# Reviewing a nanobody against a ThiamineS protein from Euryarchaeota

Target, ThiamineS protein: MQVILPDRSIRVLPPEPVRIEDLVISLGFLPTGVIVTRNGIIVPEDEEAGGDDELRIIQVSHGG

Starting nanobody: QVQLVESGGGLVQAGGSLRLSCAASGFTYDARYMYWYRQAPGKEREWVAAIDSLGGPTRYADSVKGRFTISRDNAKNTVYLQMNSLKPEDTAVYYCNVIEMLDEFTGISYWGQGTQVTVSA

Here is the predicted structure of the unmutated complex.
């Protein structure tokens, strides 16, 4: 499993399924401050990722 | 000024249908990801559906899959939620959420004011 971080660095992680919320926290992000795509598709944080998934973490701030 | 204007909520009998709209305007960049969330009284806000303006599959919470359809009119910057086979459990304030992408890895999240949906038995 690959995770592309907001700084464009890549983390290679074990293929074991993990909740996206837990993954985001483990990488040092707040779940409410990011959105995640899995293989180019938006996924909510309560879903899982694993295997050969490519994840991208997008930092999101709240607009006015 | 970014503005999100939700409409289409109301009172409907179980088994009925409603179509929600969220008209979005005022973005400087790509308003790419659009969501519907809902919040029932005494509950946390929960995700309902998602759409990517550039295409790809729409996504749905399991509780609404097969009954709700999210769609978008890119020319009008408007997202819709068609809600069919409504149940009392769908009673909630429905919120539009839009992500303006500043670049591939950074965005700004905007929320609408909400529209009430009430489904009577």
């Amino acid at each position: 499993m690959q995770v592309i971080l907001p700084d464009r660095s890549i983390r290679v992680l074990p293929p074991e399924p993990v909740r996206i919320e837990d993954l985001v926290i483990s990488l040092g992000f707040l779940p409410t401050g990011v959105i995640v795509t899995r293989n180019g598709i938006i996924v909510p944080e309560d879903e899982e990722a694993g295997g050969d998934d490519e994840l991208r973490i997008i930092q999101v701030s709240h607009g006015g | 000024q970014v503005q999100l204007v939700e409409s289409g909520g109301g009172l409907v009998q179980a088994g009925g249908s409603l179509r929600l709209s969220c008209a979005a305007s005022g973005f400087t960049y790509d308003a790419r990801y659009m969501y519907w969330y809902r919040q029932a009284p005494g509950k946390e806000r929960e995700w309902v559906a998602a759409i990517d303006s550039l295409g790809g599959p729409t996504r749905y919470a399991d509780s609404v899959k097969g009954r709700f359809t999210i769609s978008r009119d890119n020319a009008k910057n408007t997202v819709y939620l068609q809600m069919n086979s409504l149940k009392p459990e769908d009673t909630a304030v429905y919120y539009c959420n839009v992500i303006e992408m500043l670049d591939e890895f950074t965005g700004i999240s905007y929320w609408g004011q909400g529209t009430q949906v009430t489904v009577s038995a």

The site centered on the target's last strand, Arg56 to His62, and its Gly63–Gly64 tail. The binder's CDR3 loop paired with this stretch through backbone hydrogen bonds and reached across to target Ile4, Pro6 and Arg8. CDR1, CDR2 and the framework covered a neighboring nonpolar patch around target Ile35, Ile42 and Pro44, bordered by Arg38 and Glu47.

All structures and binding effects here were computed, not measured. Numbering is sequential along each chain and follows no antibody scheme. Every replacement was made in the binder, on the best sequence so far, called the working design.

## Design 1: p.Gly107Ala and p.Tyr110Ile

Binder Gly107 formed backbone hydrogen bonds with target Gln59 and Ser61, while Tyr110 rested on target Gly63. The design ranked lower than the starting nanobody. It could not be placed reliably on the target, so any crowding by the added methyl or loss of ring packing remained conjecture.

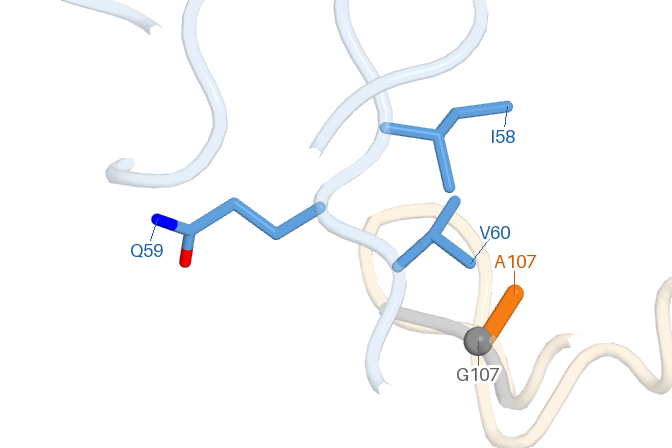
Close-up of p.Gly107Ala by target Ile58, Gln59 and Val60, with the old side chain in gray, the new in orange and target residues in blue. Throughout, dashed lines are the polar contacts of just the one model drawn; the text follows the consensus of the predictions, so the two can differ.

## Design 2: p.Thr106Ile and p.Gly107Tyr

Binder Thr106 grazed target Ile58 and Gln59, next to the strand-pairing Gly107. This pair scored far below the working design, and no dependable complex emerged. A large ring in place of glycine may have obstructed the pairing, although its effect was not separated from that of the isoleucine.

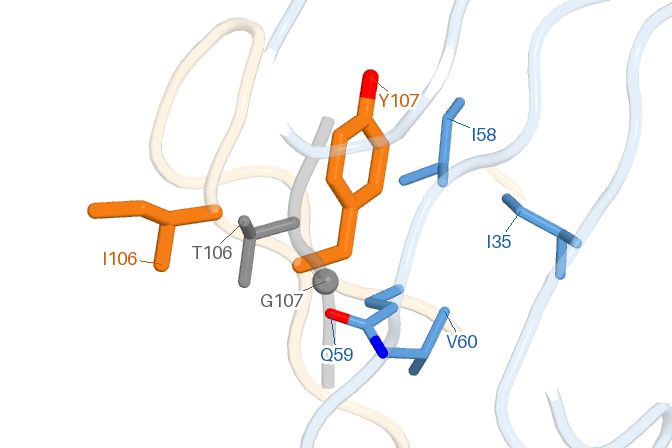
Replacements p.Thr106Ile and p.Gly107Tyr with target Ile35, Ile58, Gln59 and Val60.

## Design 3: p.Arg59Lys and p.Ile108Lys

Binder Arg59 made a salt bridge with target Glu47 but lay near the like-charged Arg38. Binder Ile108 only brushed target Val60 through Gly63. The calculation favored the two lysines, and both entered the working design.

Lys59 kept the bridge, still near Arg38, and added packing on target Pro44. Lys108 settled against target Gly63. Lysine's flexible hydrocarbon stem can pack while its charged tip stays exposed, which may have helped at either position.

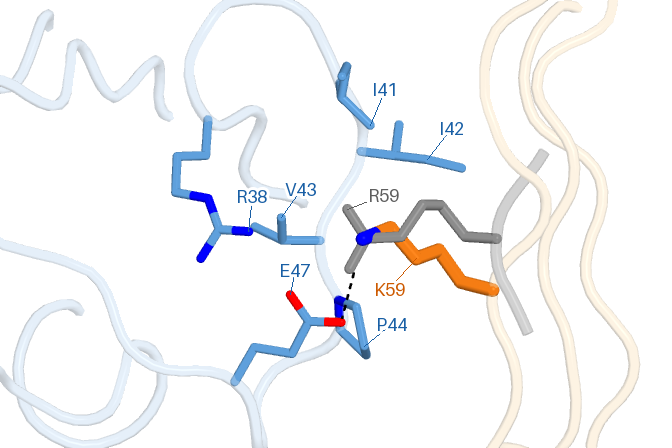
Replacement p.Arg59Lys near target Arg38, Pro44 and Glu47.

## Design 4: p.Phe105Tyr and p.Ser109Asn

Binder Phe105 lay against target Ile4, Pro6, Arg8 and Arg56, with its backbone bonded to Gln59. The backbone of binder Ser109 paired with target Ser61 and Gly63. The design underperformed in silico.

The backbone bonds survived and Asn109 reached target Val60, but Tyr105 lost Ile4 and Arg56. Its hydroxyl may have suited this partly nonpolar hollow poorly, though the asparagine could also have contributed.

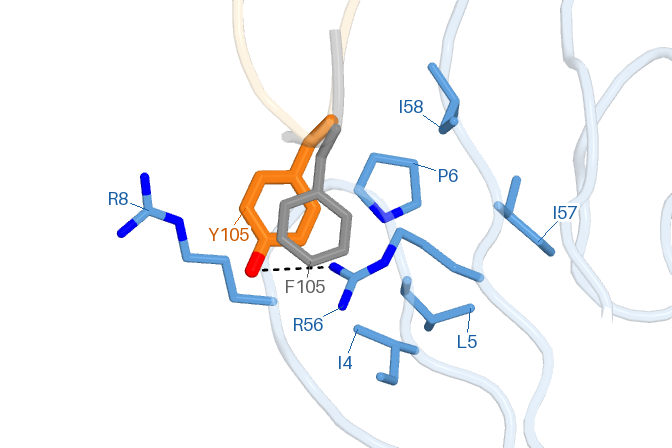
Replacement p.Phe105Tyr among target Ile4, Pro6, Arg8 and Arg56.

## Design 5: p.Phe105Val and p.Gly107Ala

Binder Phe105 occupied the hollow by target Ile4, and Gly107 paired with target Gln59 and Ser61. Together these replacements ranked lower than the working design.

Both retained their backbone bonds, and binder Asp103 gained a salt bridge with target Arg8. However, Val105 packed only on target Pro6 and Arg8, and binder Ile99 lost target Val60. Thinner packing probably outweighed the new bridge.

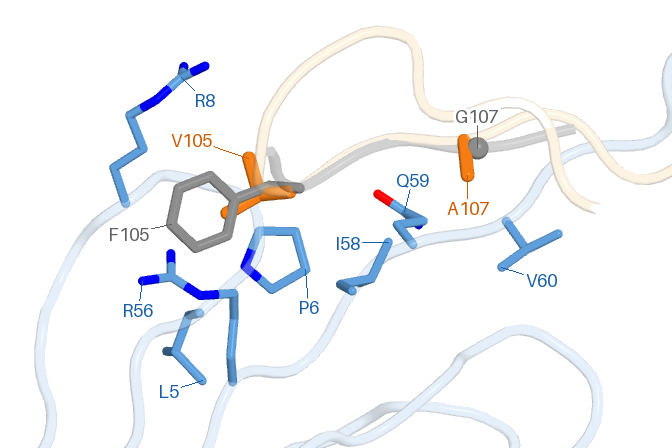
Replacements p.Phe105Val and p.Gly107Ala by target Pro6, Arg8, Gln59 and Val60.

## Design 6: p.Lys59Trp and p.Ser109Asn

Binder Lys59 touched target Pro44 and bridged to Glu47, while Ser109 bonded to target Ser61 and Gly63. The calculation strongly disfavored this combination and left its placement uncertain. Because Asn109 had allowed a defined complex in design 4, the bulky tryptophan, unable to form the salt bridge, was the likelier cause.

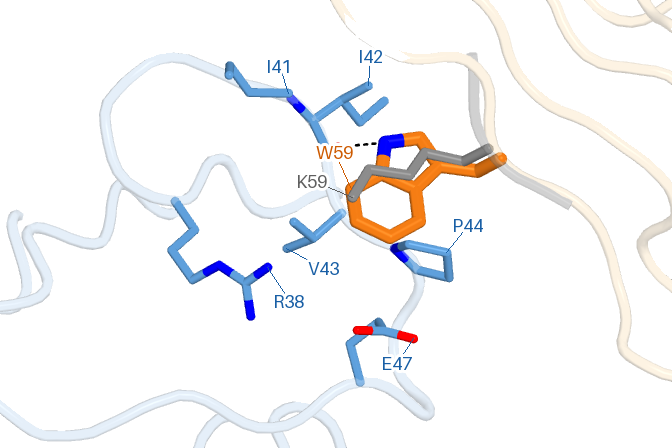
Replacement p.Lys59Trp near target Arg38, Pro44 and Glu47.

## Design 7: p.Arg32Glu and p.Lys59Arg

Binder Arg32 sat near the like-charged target Arg56, and Lys59 contacted target Pro44 and Glu47. The design ranked far lower, with no trustworthy binding arrangement. Arg59 had been accommodated at the start, which cast suspicion on Glu32. The contacts did not explain why removing an apparent repulsion would hurt.

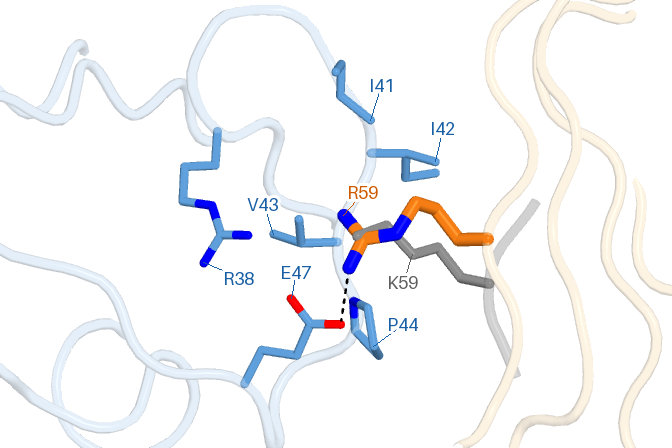
Replacement p.Lys59Arg beside target Arg38, Pro44 and Glu47.

## Design 8: p.Lys59Arg and p.Gly107Ala

Binder Lys59 combined packing on target Pro44 with the Glu47 bridge, and Gly107 bonded to the target strand. This design scored below the working design.

Arg59 held the bridge but lost Pro44. Ala107 kept its backbone bonds, yet binder Ile99 again lost target Val60. As that loss also accompanied alanine in design 5, the methyl may have nudged the neighboring packing apart.

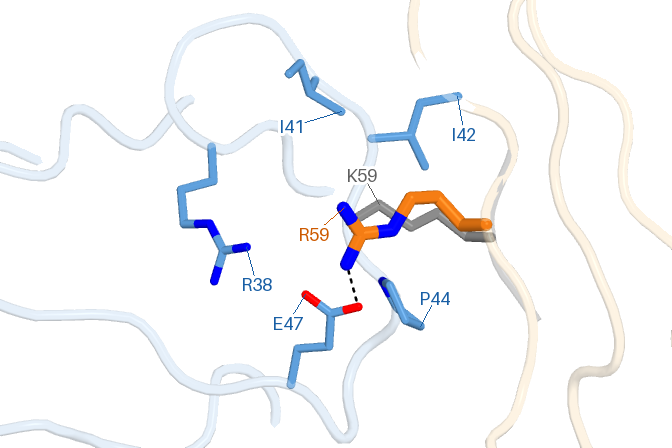
Replacement p.Lys59Arg with target Arg38, Ile42, Pro44 and Glu47.

## Design 9: p.Asp52Tyr and p.Tyr110Met

Binder Asp52 made glancing contact with target Ile42, and Tyr110 covered target Gly63. In silico, the pair underperformed by a wide margin. No reliable complex was available to distinguish crowding at position 52 from the loss of a flat ring at 110.

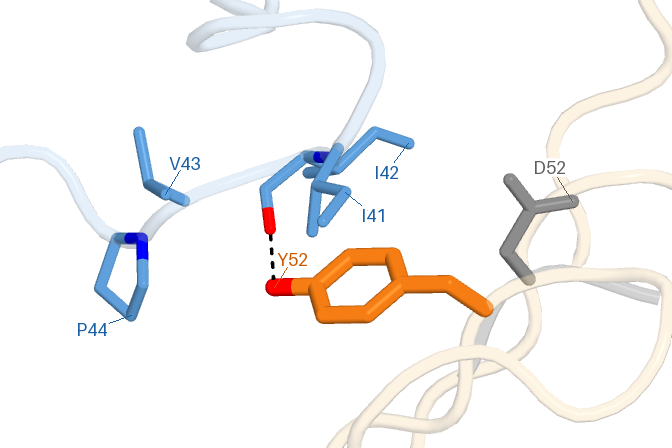
Replacement p.Asp52Tyr by target Ile41 through Pro44.

## Design 10: p.Arg32Gly and p.Ser109Asn

Binder Arg32 neighbored target Arg56, while Ser109 paired with target Ser61 and Gly63. The result ranked far below the working design and could not be positioned with confidence. Asn109 had been less disruptive in design 4, so glycine may have loosened CDR1, but no contacts were available to confirm this.

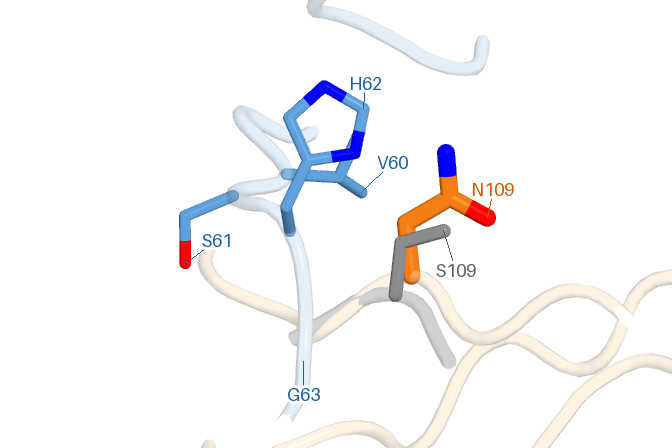
Replacement p.Ser109Asn alongside target Val60 through Gly63.

## Design 11: p.Arg32Leu and p.Ile51Trp

Binder Arg32 lay close to target Arg56, and Ile51 skimmed target Ile42. The design was disfavored by the calculation. Neither new side chain made lasting contact with the target, so the added nonpolar surface apparently bought nothing. Arg32 may have had a structural role that its contacts did not reveal.

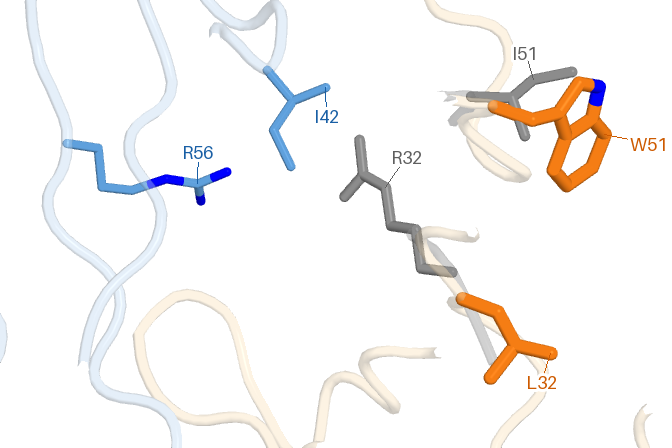
Replacements p.Arg32Leu and p.Ile51Trp with target Ile42 and Arg56.

## Design 12: p.Ile99Val and p.Phe105Val

Binder Ile99 packed on target Ile35 and Val60, while Phe105 spanned target Ile4, Pro6, Arg8 and Arg56. The two valines scored below the working design.

Val99 kept both partners, binder Tyr35 gained target Ile35, and the bridge from binder Asp103 to target Arg8 reappeared. Val105 again missed Ile4 and Arg56, suggesting that it was too short for the hollow.

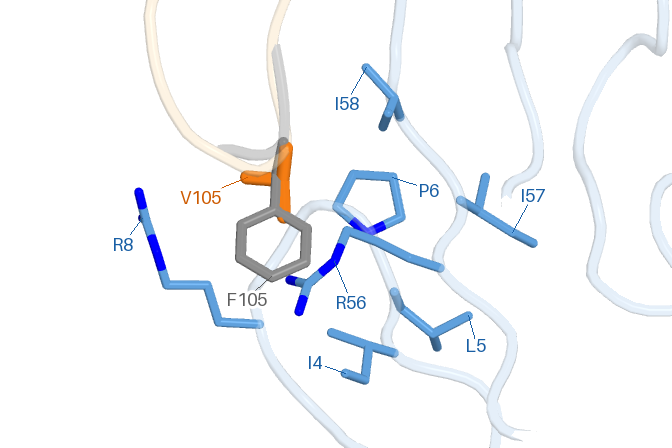
Replacement p.Phe105Val among target Ile4, Pro6, Arg8 and Arg56.

## Design 13: p.Thr106His and p.Tyr110Phe

Binder Thr106 lightly touched target Ile58 and Gln59, and Tyr110 lay on target Gly63. This design outperformed the working design in silico and took its place.

His106 remained peripheral, now also brushing target Pro6. Phe110 covered target Gly63 and Gly64, and binder Phe105 gained target Leu5. Glycines expose backbone on which a ring can lie flat, so closer packing on the tail was a plausible reason, though neither replacement was tested alone.

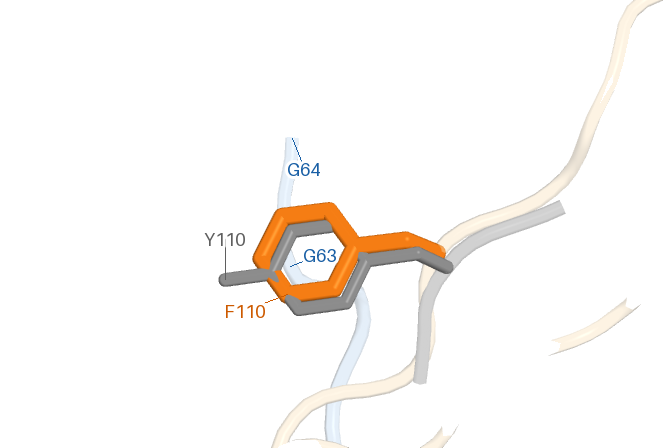
Replacement p.Tyr110Phe against target Gly63 and Gly64.

## Design 14: p.Tyr35Leu and p.Phe110Gly

Binder Tyr35 packed on target Ile35 and Ile42, while Phe110 covered the target's terminal glycines. Removing both rings gave a design that ranked lower.

Leu35 scarcely reached Ile42, and Gly110 had no stable target contact. Binder Trp47 picked up target Val43, apparently too little to offset packing lost in two places.

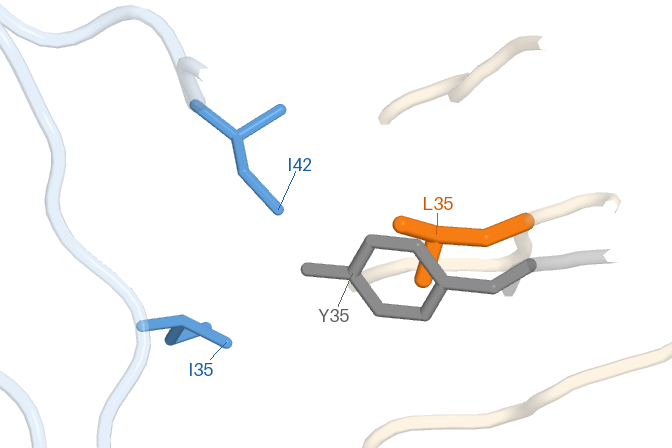
Replacement p.Tyr35Leu beside target Ile35 and Ile42.

## Design 15: p.Ala50Ile and p.Phe105Met

Binder Ala50 had no persistent target contact, whereas Phe105 touched target Ile4, Leu5, Pro6, Arg8 and Arg56. The pair scored above the working design, and both replacements were carried forward.

Ile50 packed on target Ile42 and Pro44, probably filling space that alanine had left empty. Met105 gave up Leu5 and Arg56 but retained Ile4, Pro6, Arg8 and the backbone bond to target Gln59. Whether methionine helped or was merely tolerated remained unresolved.

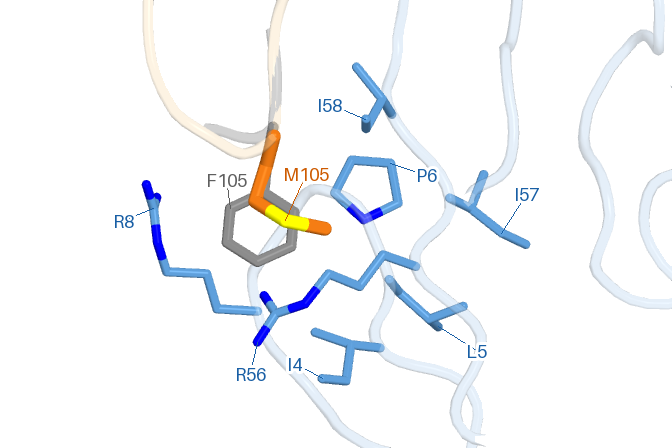
Replacement p.Phe105Met among target Ile4, Pro6, Arg8 and Arg56.

## Design 16: p.Met105Tyr and p.Phe110His

Binder Met105 packed on target Ile4, Pro6 and Arg8, and Phe110 now rested on target Gly63 alone. The calculation disfavored the design.

Tyr105 kept those partners and added target Arg56, so lost reach could not explain this outcome. Binder Glu104 regained a hydrogen bond involving the backbone with Arg56, while binder Arg32 moved back near that like charge. His110 made only faint contact with Gly63. Weaker tail packing or greater polarity at either position may have been responsible.

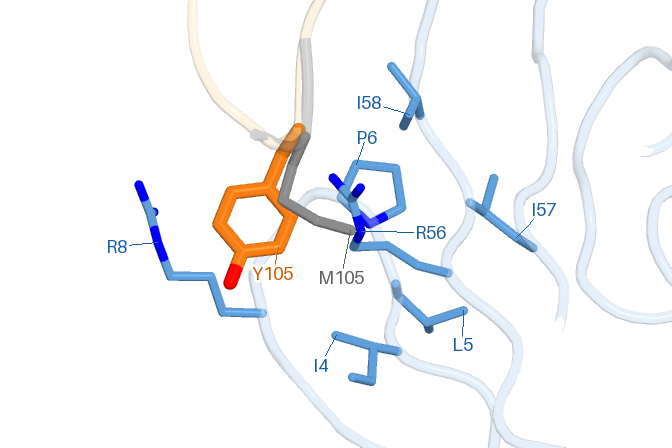
Replacement p.Met105Tyr with target Ile4, Pro6, Arg8 and Arg56.

## Design 17: p.Ile50Val and p.Ile99Asp

Binder Ile50 contacted target Ile42 and Pro44, and Ile99 contacted target Ile35 and Val60. The design ranked far lower, and the nanobody adopted a different pose.

Val50 now met target Ile35 and Ile42, while Asp99 made no sustained contact. Since even alanine at 50 had supported the original pose, the likelier cause was a carboxylate facing a nonpolar patch, where it would be costly to bury.

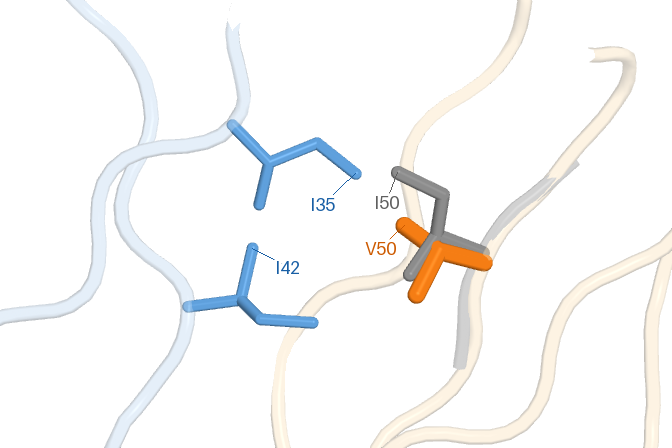
Replacement p.Ile50Val by target Ile35 and Ile42, with the old binder laid onto the new pose.

## Design 18: p.His106Asn and p.Ser109Thr

Binder His106 brushed target Pro6, Arg8, Ile58 and Gln59, while Ser109 paired with target Ser61 and Gly63. These replacements scored far below the working design.

Asn106 grazed only Ile58 and Gln59. Thr109 preserved the backbone bonds and added packing on target Val60. Such modest contact changes did not account for so large a drop.

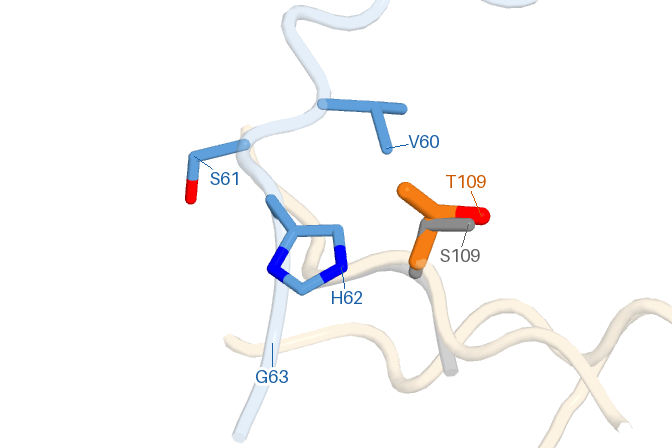
Replacement p.Ser109Thr alongside target Val60 through Gly63.

## The final design

Design 15 was the best overall, ranking far higher than the start with a confidently predicted interface. It carried p.Ala50Ile, p.Arg59Lys, p.Phe105Met, p.Thr106His, p.Ile108Lys and p.Tyr110Phe.

Final nanobody: QVQLVESGGGLVQAGGSLRLSCAASGFTYDARYMYWYRQAPGKEREWVAIIDSLGGPTKYADSVKGRFTISRDNAKNTVYLQMNSLKPEDTAVYYCNVIEMLDEMHGKSFWGQGTQVTVSA

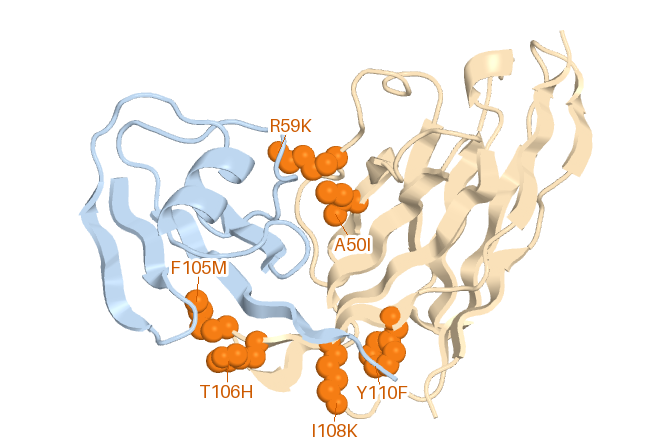
The whole final complex, with the target pale blue, the binder pale orange and side chains that differ from the start as orange spheres.

## What the predictions favored for this target

The predictions favored a CDR3 whose backbone at 105, 107 and 109 paired with target Gln59, Ser61 and Gly63. Glycine at 107 and serine at 109 were preferred: every design that enlarged either ranked lower, although always alongside another replacement. Binder position 105 suited methionine or phenylalanine, nonpolar and long enough to reach target Ile4. Phe110 and Lys108 covered the target's tail, with His106 at the margin.

On the target's Ile35, Ile42, Pro44 and Val60 surface, the calculation favored nonpolar packing from binder Ile50 and Ile99, supported by Tyr33 and Trp47. Binder Met101 and Pro57 covered target Ile58 and Ile41, respectively. Charges belonged at the rim, where binder Lys59, Asp103 and Glu104 formed modelled salt bridges with target Glu47, Arg8 and Arg56, respectively.

The paired comparisons argued against a charge at binder position 99, bulk at 107 or 59, valine or tyrosine at 105, and giving up Tyr35 or the benzene ring at 110. They also favored keeping binder Arg32, despite its apparently awkward charge near target Arg56.